# Refining a nanobody against a PASTA domain-containing protein

The target was a PASTA domain-containing protein from Nocardioides.

Target sequence: GTLFRGDEVRLVVSKGPELVTVPAGLVRSGVADATERLEALGFKVTTERSELYLGLGFVASVSPGEGEQVRKGSTITLYLV

Starting nanobody, numbered sequentially along the chain: QVQLQESGGGLVQPGGSLRLSCAASGTIINSFLWGWYRQAPGKERELVASIAFNGKTKYAESVEGRFTISRDNVKNTLYLQMNSLKPEDTAMYYCRDYSSNSWGQGTQVTVSS

This is the structural model for those sequences.
């Protein structure tokens, strides 16, 4: 509605959870680089060995996947090769 | 668009050999991480062999010593040499490109006396 001078009303609407997109380029990157990139966006990061694990220290896949929108502060799992 | 086409399957007697091929377009075989999977009727798809960009390989225990994964970067083709085949190797075989998370359509291998 219309606001009058001196009667200003500020409606503060609580926003829902802030969403952040899981960035591209995580697959094939080193685990340290991928972790830094995700933490800079506010994600928590865990790592797990994939079934292809060879001890190389590179990201084989990501969950939630690249390009997905998730809540800020969500945990992203890096599956390592 | 990434396309993967498997070939080389067929019917073979126990103890025989087959060489599977996975021809790739829209992606590079030497790019990151590639694998062969198989799925037998009524079973989940399972990893058979993988090869990383640096040439390191990994094999399922059930095929180690009998199967060899390799690639030809000029032909952009992934291979699976299968020796000493057993009836339990009967399955649809798929190649996978991890960079694009792409799968081929599969090639049937049937080992039967």
């Amino acid at each position: 509605g219309t606001l009058f001078r001196g009667d200003e009303v500020r409606l503060v609407v609580s926003k829902g959870p802030e969403l952040v997109t899981v960035p591209a380029g995580l697959v094939r990157s080193g685990v340290a680089d991928a972790t830094e990139r995700l933490e800079a966006l506010g994600f928590k990061v865990t790592t797990e060995r994939s079934e292809l694990y060879l001890g190389l220290g590179f990201v084989a896949s990501v969950s939630p996947g690249e390009g997905e929108q998730v809540r800020k502060g969500s945990t992203i799992t890096l599956y390592l090769v | 668009q990434v396309q993967l086409q498997e070939s080389g399957g067929g019917l073979v007697q126990p103890g025989g050999s087959l060489r599977l091929s996975c021809a790739a377009s829209g992606t590079i075989i030497n790019s990151f991480l590639w694998g062969w999977y198989r799925q037998a009727p009524g079973k989940e798809r399972e990893l058979v062999a993988s090869i990383a960009f640096n040439g390191k390989t990994k094999y399922a225990e059930s095929v180690e010593g009998r199967f060899t994964i390799s690639r030809d970067n000029v032909k952009n083709t992934l291979y699976l040499q299968m020796n000493s085949l057993k009836p339990e190797d009967t399955a649809m075989y798929y190649c996978r490109d991890y960079s694009s998370n792409s799968w081929g359509q599969g090639t049937q291998v049937t080992v039967s006396s």

All structures and effects reported here were computed from predicted interfaces, not measured.

## The CDR loops

The first step combined Y59R/Y98W/S99L. In the binder's CDR2, Tyr59 had no consistent contact with the target; in CDR3, Tyr98 lay against target Leu52 and Ser99 grazed target Arg28. The variant was predicted to outperform the starting nanobody and became the working design. Trp98 kept the Leu52 contact and also reached target Ala60, while Leu99 settled against Arg28. Arg59 made no lasting contact, and binder Lys58 lost its packing with target Leu54. The larger CDR3 side chains probably buried more surface, although this step alone could not apportion the credit.

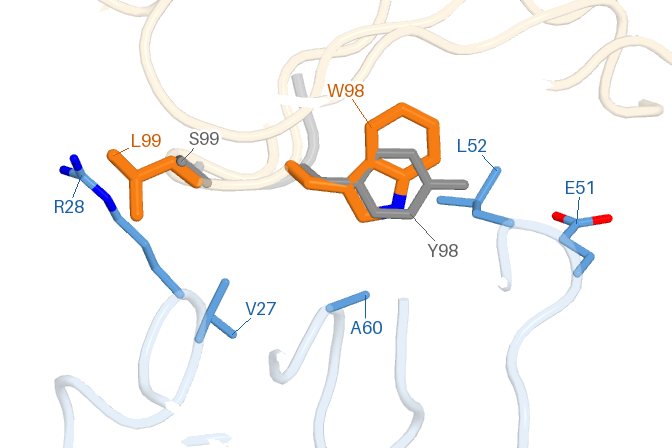
Y98W and S99L near target Arg28, Leu52 and Ala60, with old side chains in gray, new ones in orange and target residues in blue. Each close-up shows one of several predicted models, with close polar atoms joined by dashes; the text goes by what most predictions agree on, which may be fewer bonds.

F32E placed a carboxylate in CDR1, where the phenylalanine had nestled among target Val27, Arg28, Phe58, Val59, Ala60 and Val81. The variant was predicted to bind far worse and was set aside. It could not be placed reliably on the target. Despite the nearby arginine, this patch is mostly nonpolar, and burying a charge there was probably costly.

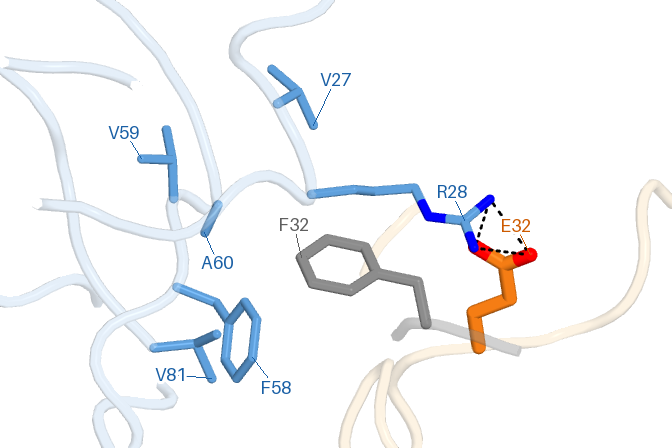
F32E beside target Val27, Arg28, Phe58 and Val81.

S31E introduced the same side chain one position earlier, where the serine had only brushed target Arg28. The predicted outcome was a gain of affinity, and the substitution was kept. Glu31 formed a backbone hydrogen bond to Arg28. A negative charge near the arginine may also have helped, although no salt bridge was seen.

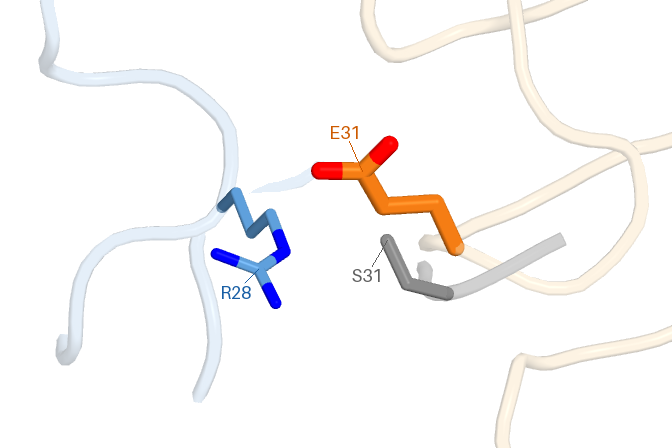
S31E beside target Arg28.

T57K lengthened a CDR2 residue that had made only glancing contact with target Leu54. The variant was modelled as a roughly equivalent binder, and Thr57 stayed. Lysine touched Leu54 just as lightly, suggesting that neither side chain contributed much to the interface.

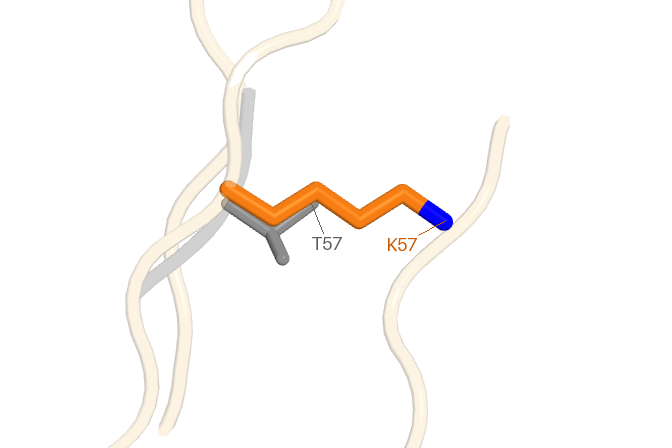
T57K, with no target residue near enough to be drawn.

F32L/F53I/K58L made three binder positions aliphatic. Phe32 had occupied the nonpolar patch, Phe53 had rested on target Leu56 and Phe58, and Lys58 had lain along target Leu52 while hydrogen-bonding to the backbone of target Tyr53. In the prediction, this set fell far short of the working design, and it was dropped. No dependable binding arrangement emerged. Two aromatic rings and a hydrogen-bond donor had gone together, so the loss could not be assigned to any one of them.

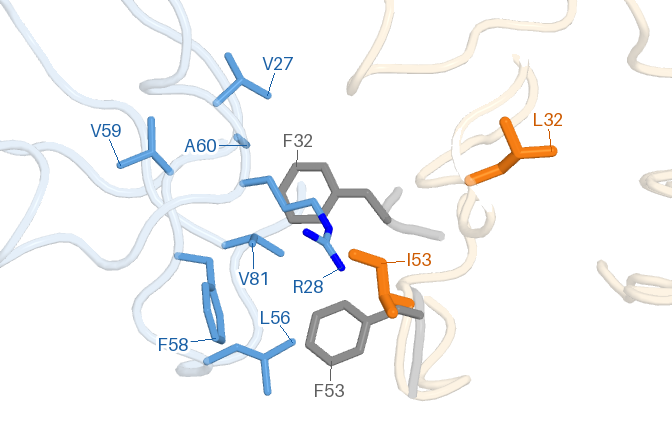
F32L and F53I near target Leu56, Phe58 and Val81, with the variant laid onto the earlier design's pose.

F32M exchanged the ring lying against target Phe58, Ala60 and their neighbours for a flexible, nonpolar chain. This variant was expected to bind far more weakly, so Phe32 remained. Its position on the target was uncertain. Hydrophobic character alone seemed insufficient, and the patch probably needed the breadth and rigidity of the ring.

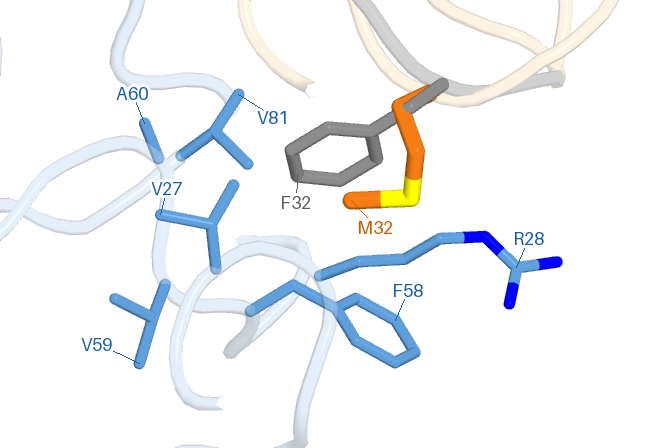
F32M superimposed on the earlier design's pose, near target Arg28, Phe58, Ala60 and Val81.

## Around the target loop from Glu51 to Leu56

A52S added a hydroxyl to binder Ala52, a CDR2 residue just within reach of target Leu54 and Leu56. A loss of affinity was predicted, and alanine was retained. Serine made the same faint contacts, while binder Tyr37 gained packing against target Glu51. These contacts did not explain the loss, though a hydroxyl may have been poorly suited to a place beside two leucines.

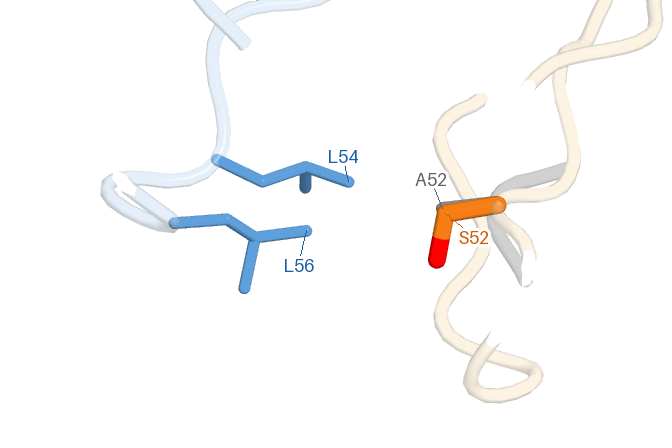
A52S beside target Leu54 and Leu56.

S50T added a methyl group to a CDR2 serine that had skimmed target Leu52. The computed verdict was an impaired binder, and the substitution was not adopted. Thr50 fitted more closely against Leu52, but the hydrogen bond from binder Tyr37 to target Glu51 disappeared. The branched side chain may have disturbed the local fit without supplying a polar contact in exchange.

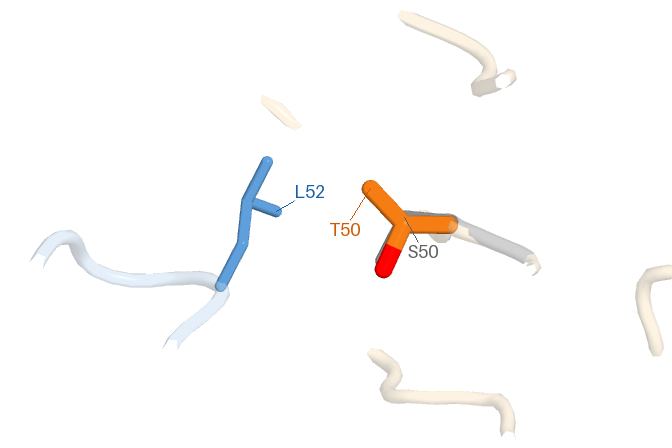
S50T beside target Leu52.

W98Y restored the original CDR3 residue in place of the tryptophan that spanned target Leu52 and Ala60. It was predicted to underperform the working design, which kept Trp98. Tyrosine reached both of the same residues, so the difference probably lay in how much surface the larger indole covered. This reversal also suggested that Y98W had contributed to the gain in the first step.

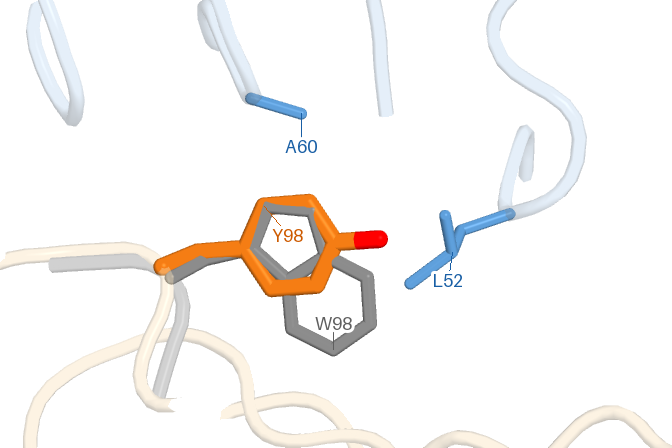
W98Y beside target Leu52 and Ala60.

W98L removed the aromatic ring altogether from this contact with target Leu52 and Ala60. Modelled binding was far worse, and the variant was discarded. Leucine still touched both residues. Elsewhere, binder Phe53 lost its contact with target Leu56, and binder Lys56 gained a hydrogen bond to the backbone of target Leu54. The order of tryptophan, then tyrosine, then leucine suggested a preference for a broad, flat side chain.

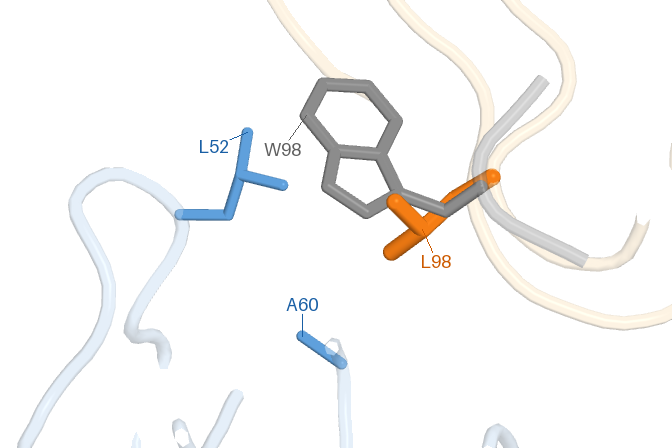
W98L beside target Leu52 and Ala60.

S50Q put a longer, amide-bearing side chain where serine had lightly touched target Leu52. The prediction was a gain of affinity, and Gln50 entered the working design. It lay against Leu52 and hydrogen-bonded to the backbone of target Glu51 and Leu52, while binder Lys56 gained a hydrogen bond to the backbone of target Leu54. Binder Tyr37 lost its bond to Glu51, and binder Trp98 its packing with Leu52. Threonine had also cost the Tyr37 bond, but glutamine apparently more than compensated by reaching the loop's main chain.

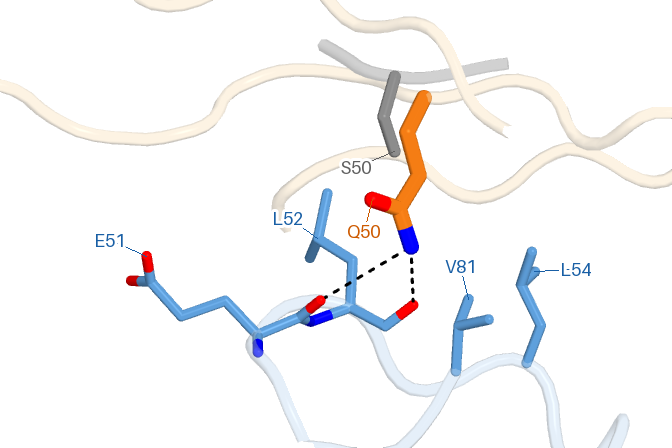
S50Q near target Glu51, Leu52, Leu54 and Val81.

## The nonpolar patch and the adjoining loop

F32D put a short acidic side chain in place of the ring that covered the target patch around Phe58, Ala60 and Val81. The variant was predicted to trail the working design by a wide margin and was rejected. As with glutamate, no reliable complex was obtained, probably because the substitution both removed packing and brought charge to a nonpolar surface.

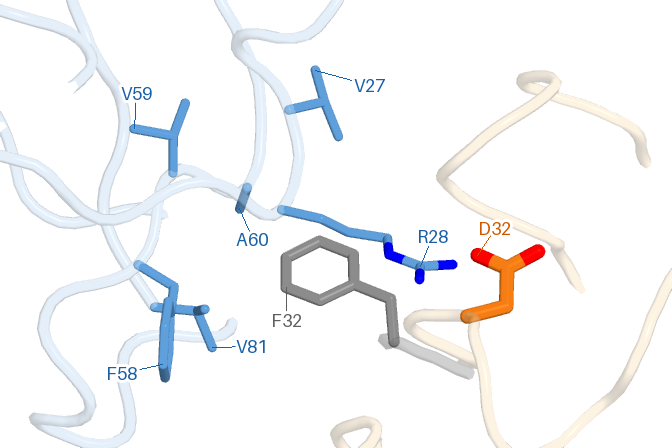
F32D near target Arg28, Phe58, Ala60 and Val81.

E31I/F32L/R59F altered CDR1 and CDR2 together. Glu31 had made the backbone hydrogen bond to target Arg28, Phe32 had covered its patch, and Arg59 by now grazed target Leu52. The variant was expected to bind far worse and was not carried forward. Its contacts could not be assigned with confidence. Loss of Phe32 was a likely cause, but the other substitutions were not tested separately.

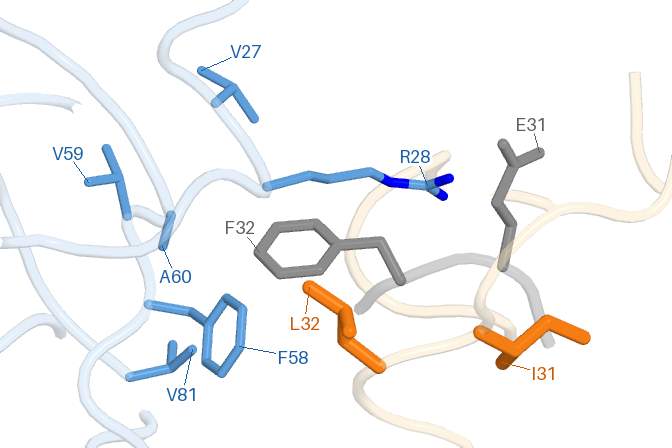
E31I and F32L near target Val27, Arg28, Phe58 and Val81.

F32M was then tried with Gln50 present, again replacing the ring that met target Phe58 and its neighbours. The computed result was a large loss of affinity, and the working design stood. Once more the binder had no well-defined placement. The added hydrogen bonds to the target loop apparently could not make up for the missing ring.

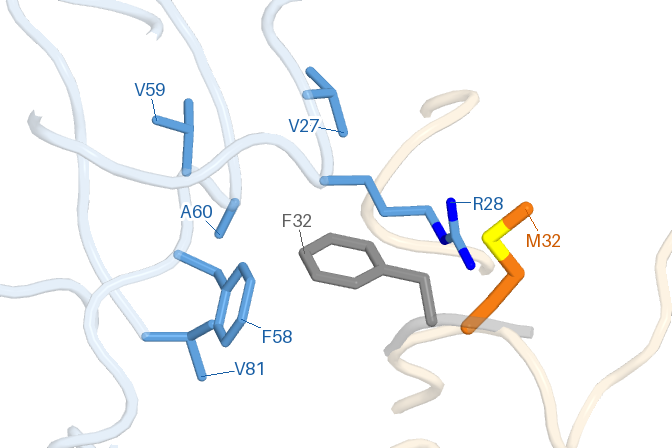
F32M overlaid on the earlier design's pose, near target Val27, Phe58, Val59 and Val81.

L33G/F53I/R59H changed binder Leu33, which had rested on target Val81, Phe53, which had met target Phe58, and Arg59, which had brushed target Leu52. The variant was modelled as a severely impaired binder and was set aside. It found no convincing position on the target, even with Phe32 intact. Val81 and Phe58 were also partners of Phe32, so the substitutions may have stripped away the packing around that ring, though their individual effects remained unknown.

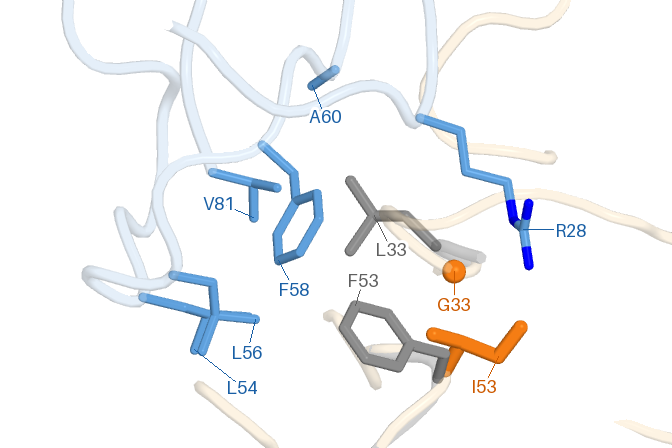
L33G and F53I near target Leu56, Phe58 and Val81, with the variant laid onto the earlier design's pose.

F32L on its own replaced the ring at the target's Phe58 and Val81 patch with a branched aliphatic group. Its predicted standing was far below that of the working design, and Phe32 was kept. No trustworthy complex emerged, presumably because leucine, like methionine, could not reproduce the ring's flat face. This substitution alone could therefore have accounted for the losses in both combinations that contained it.

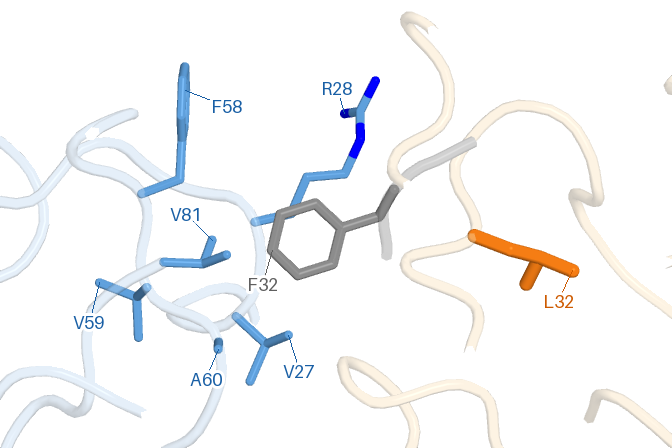
F32L superimposed on the earlier design's pose, near target Arg28, Phe58, Ala60 and Val81.

Q50A shortened the glutamine that had lain against target Leu52 and hydrogen-bonded to the backbone of Glu51 and Leu52. The variant was predicted to bind far worse, so Gln50 stayed. Alanine still touched Leu52, but those hydrogen bonds vanished, as did the one from binder Lys56 to target Leu54. Binder Leu33 and Trp98 regained packing with Leu52, and binder Tyr37 recovered its bond to Glu51. The bonds to the target backbone appeared to be worth more than these restored contacts.

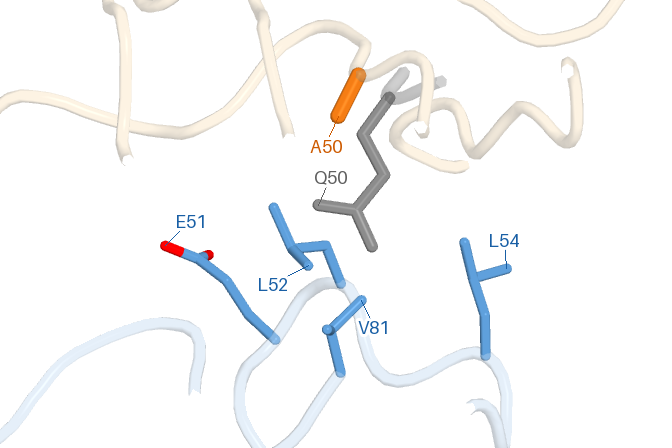
Q50A near target Glu51, Leu52, Leu54 and Val81.

## The interface as a whole

The best design carried S31E/S50Q/Y59R/Y98W/S99L. It was predicted to bind far better than the starting nanobody, and its interface was modelled with confidence.

Final sequence: QVQLQESGGGLVQPGGSLRLSCAASGTIINEFLWGWYRQAPGKERELVAQIAFNGKTKRAESVEGRFTISRDNVKNTLYLQMNSLKPEDTAMYYCRDWLSNSWGQGTQVTVSS

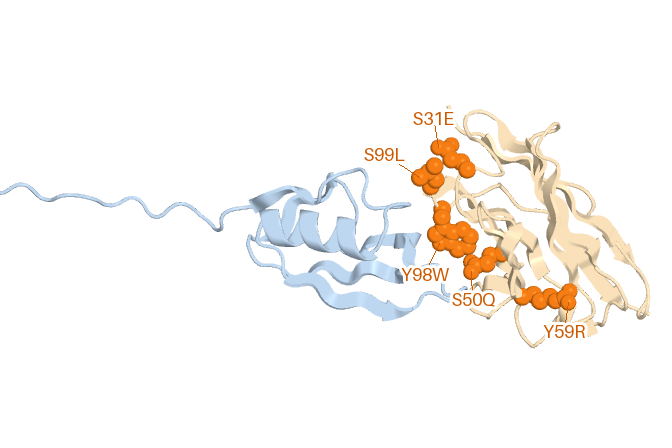
The final complex, with the target in pale blue, the binder in pale orange and the side chains that differ from the start as orange spheres.

The predictions most consistently favored phenylalanine at binder position 32, seated on target Val27, Arg28, Phe58, Val59, Ala60 and Val81. Around it, they favored the large indole of Trp98 against target Ala60. Binder Leu33, Phe53 and Leu99 added nonpolar contacts with the same patch, although none was tested alone. At position 31, beside target Arg28, glutamate was preferred to serine.

Along the target loop from Glu51 to Leu54, the predictions favored a polar side chain at binder position 50 long enough to hydrogen-bond to the backbone, as glutamine did. Binder Lys56 and Lys58 made further backbone bonds there, and framework Leu47 lay against target Glu51 and Leu52. Binder positions 57 and 59 remained peripheral.

The predictions disfavored acidic or aliphatic replacements for binder Phe32, smaller side chains at 98, alanine or threonine at 50, and serine at 52. In these models, the target was best matched by aromatic rings on its nonpolar patch and by hydrogen bonds to the main chain of the neighbouring loop.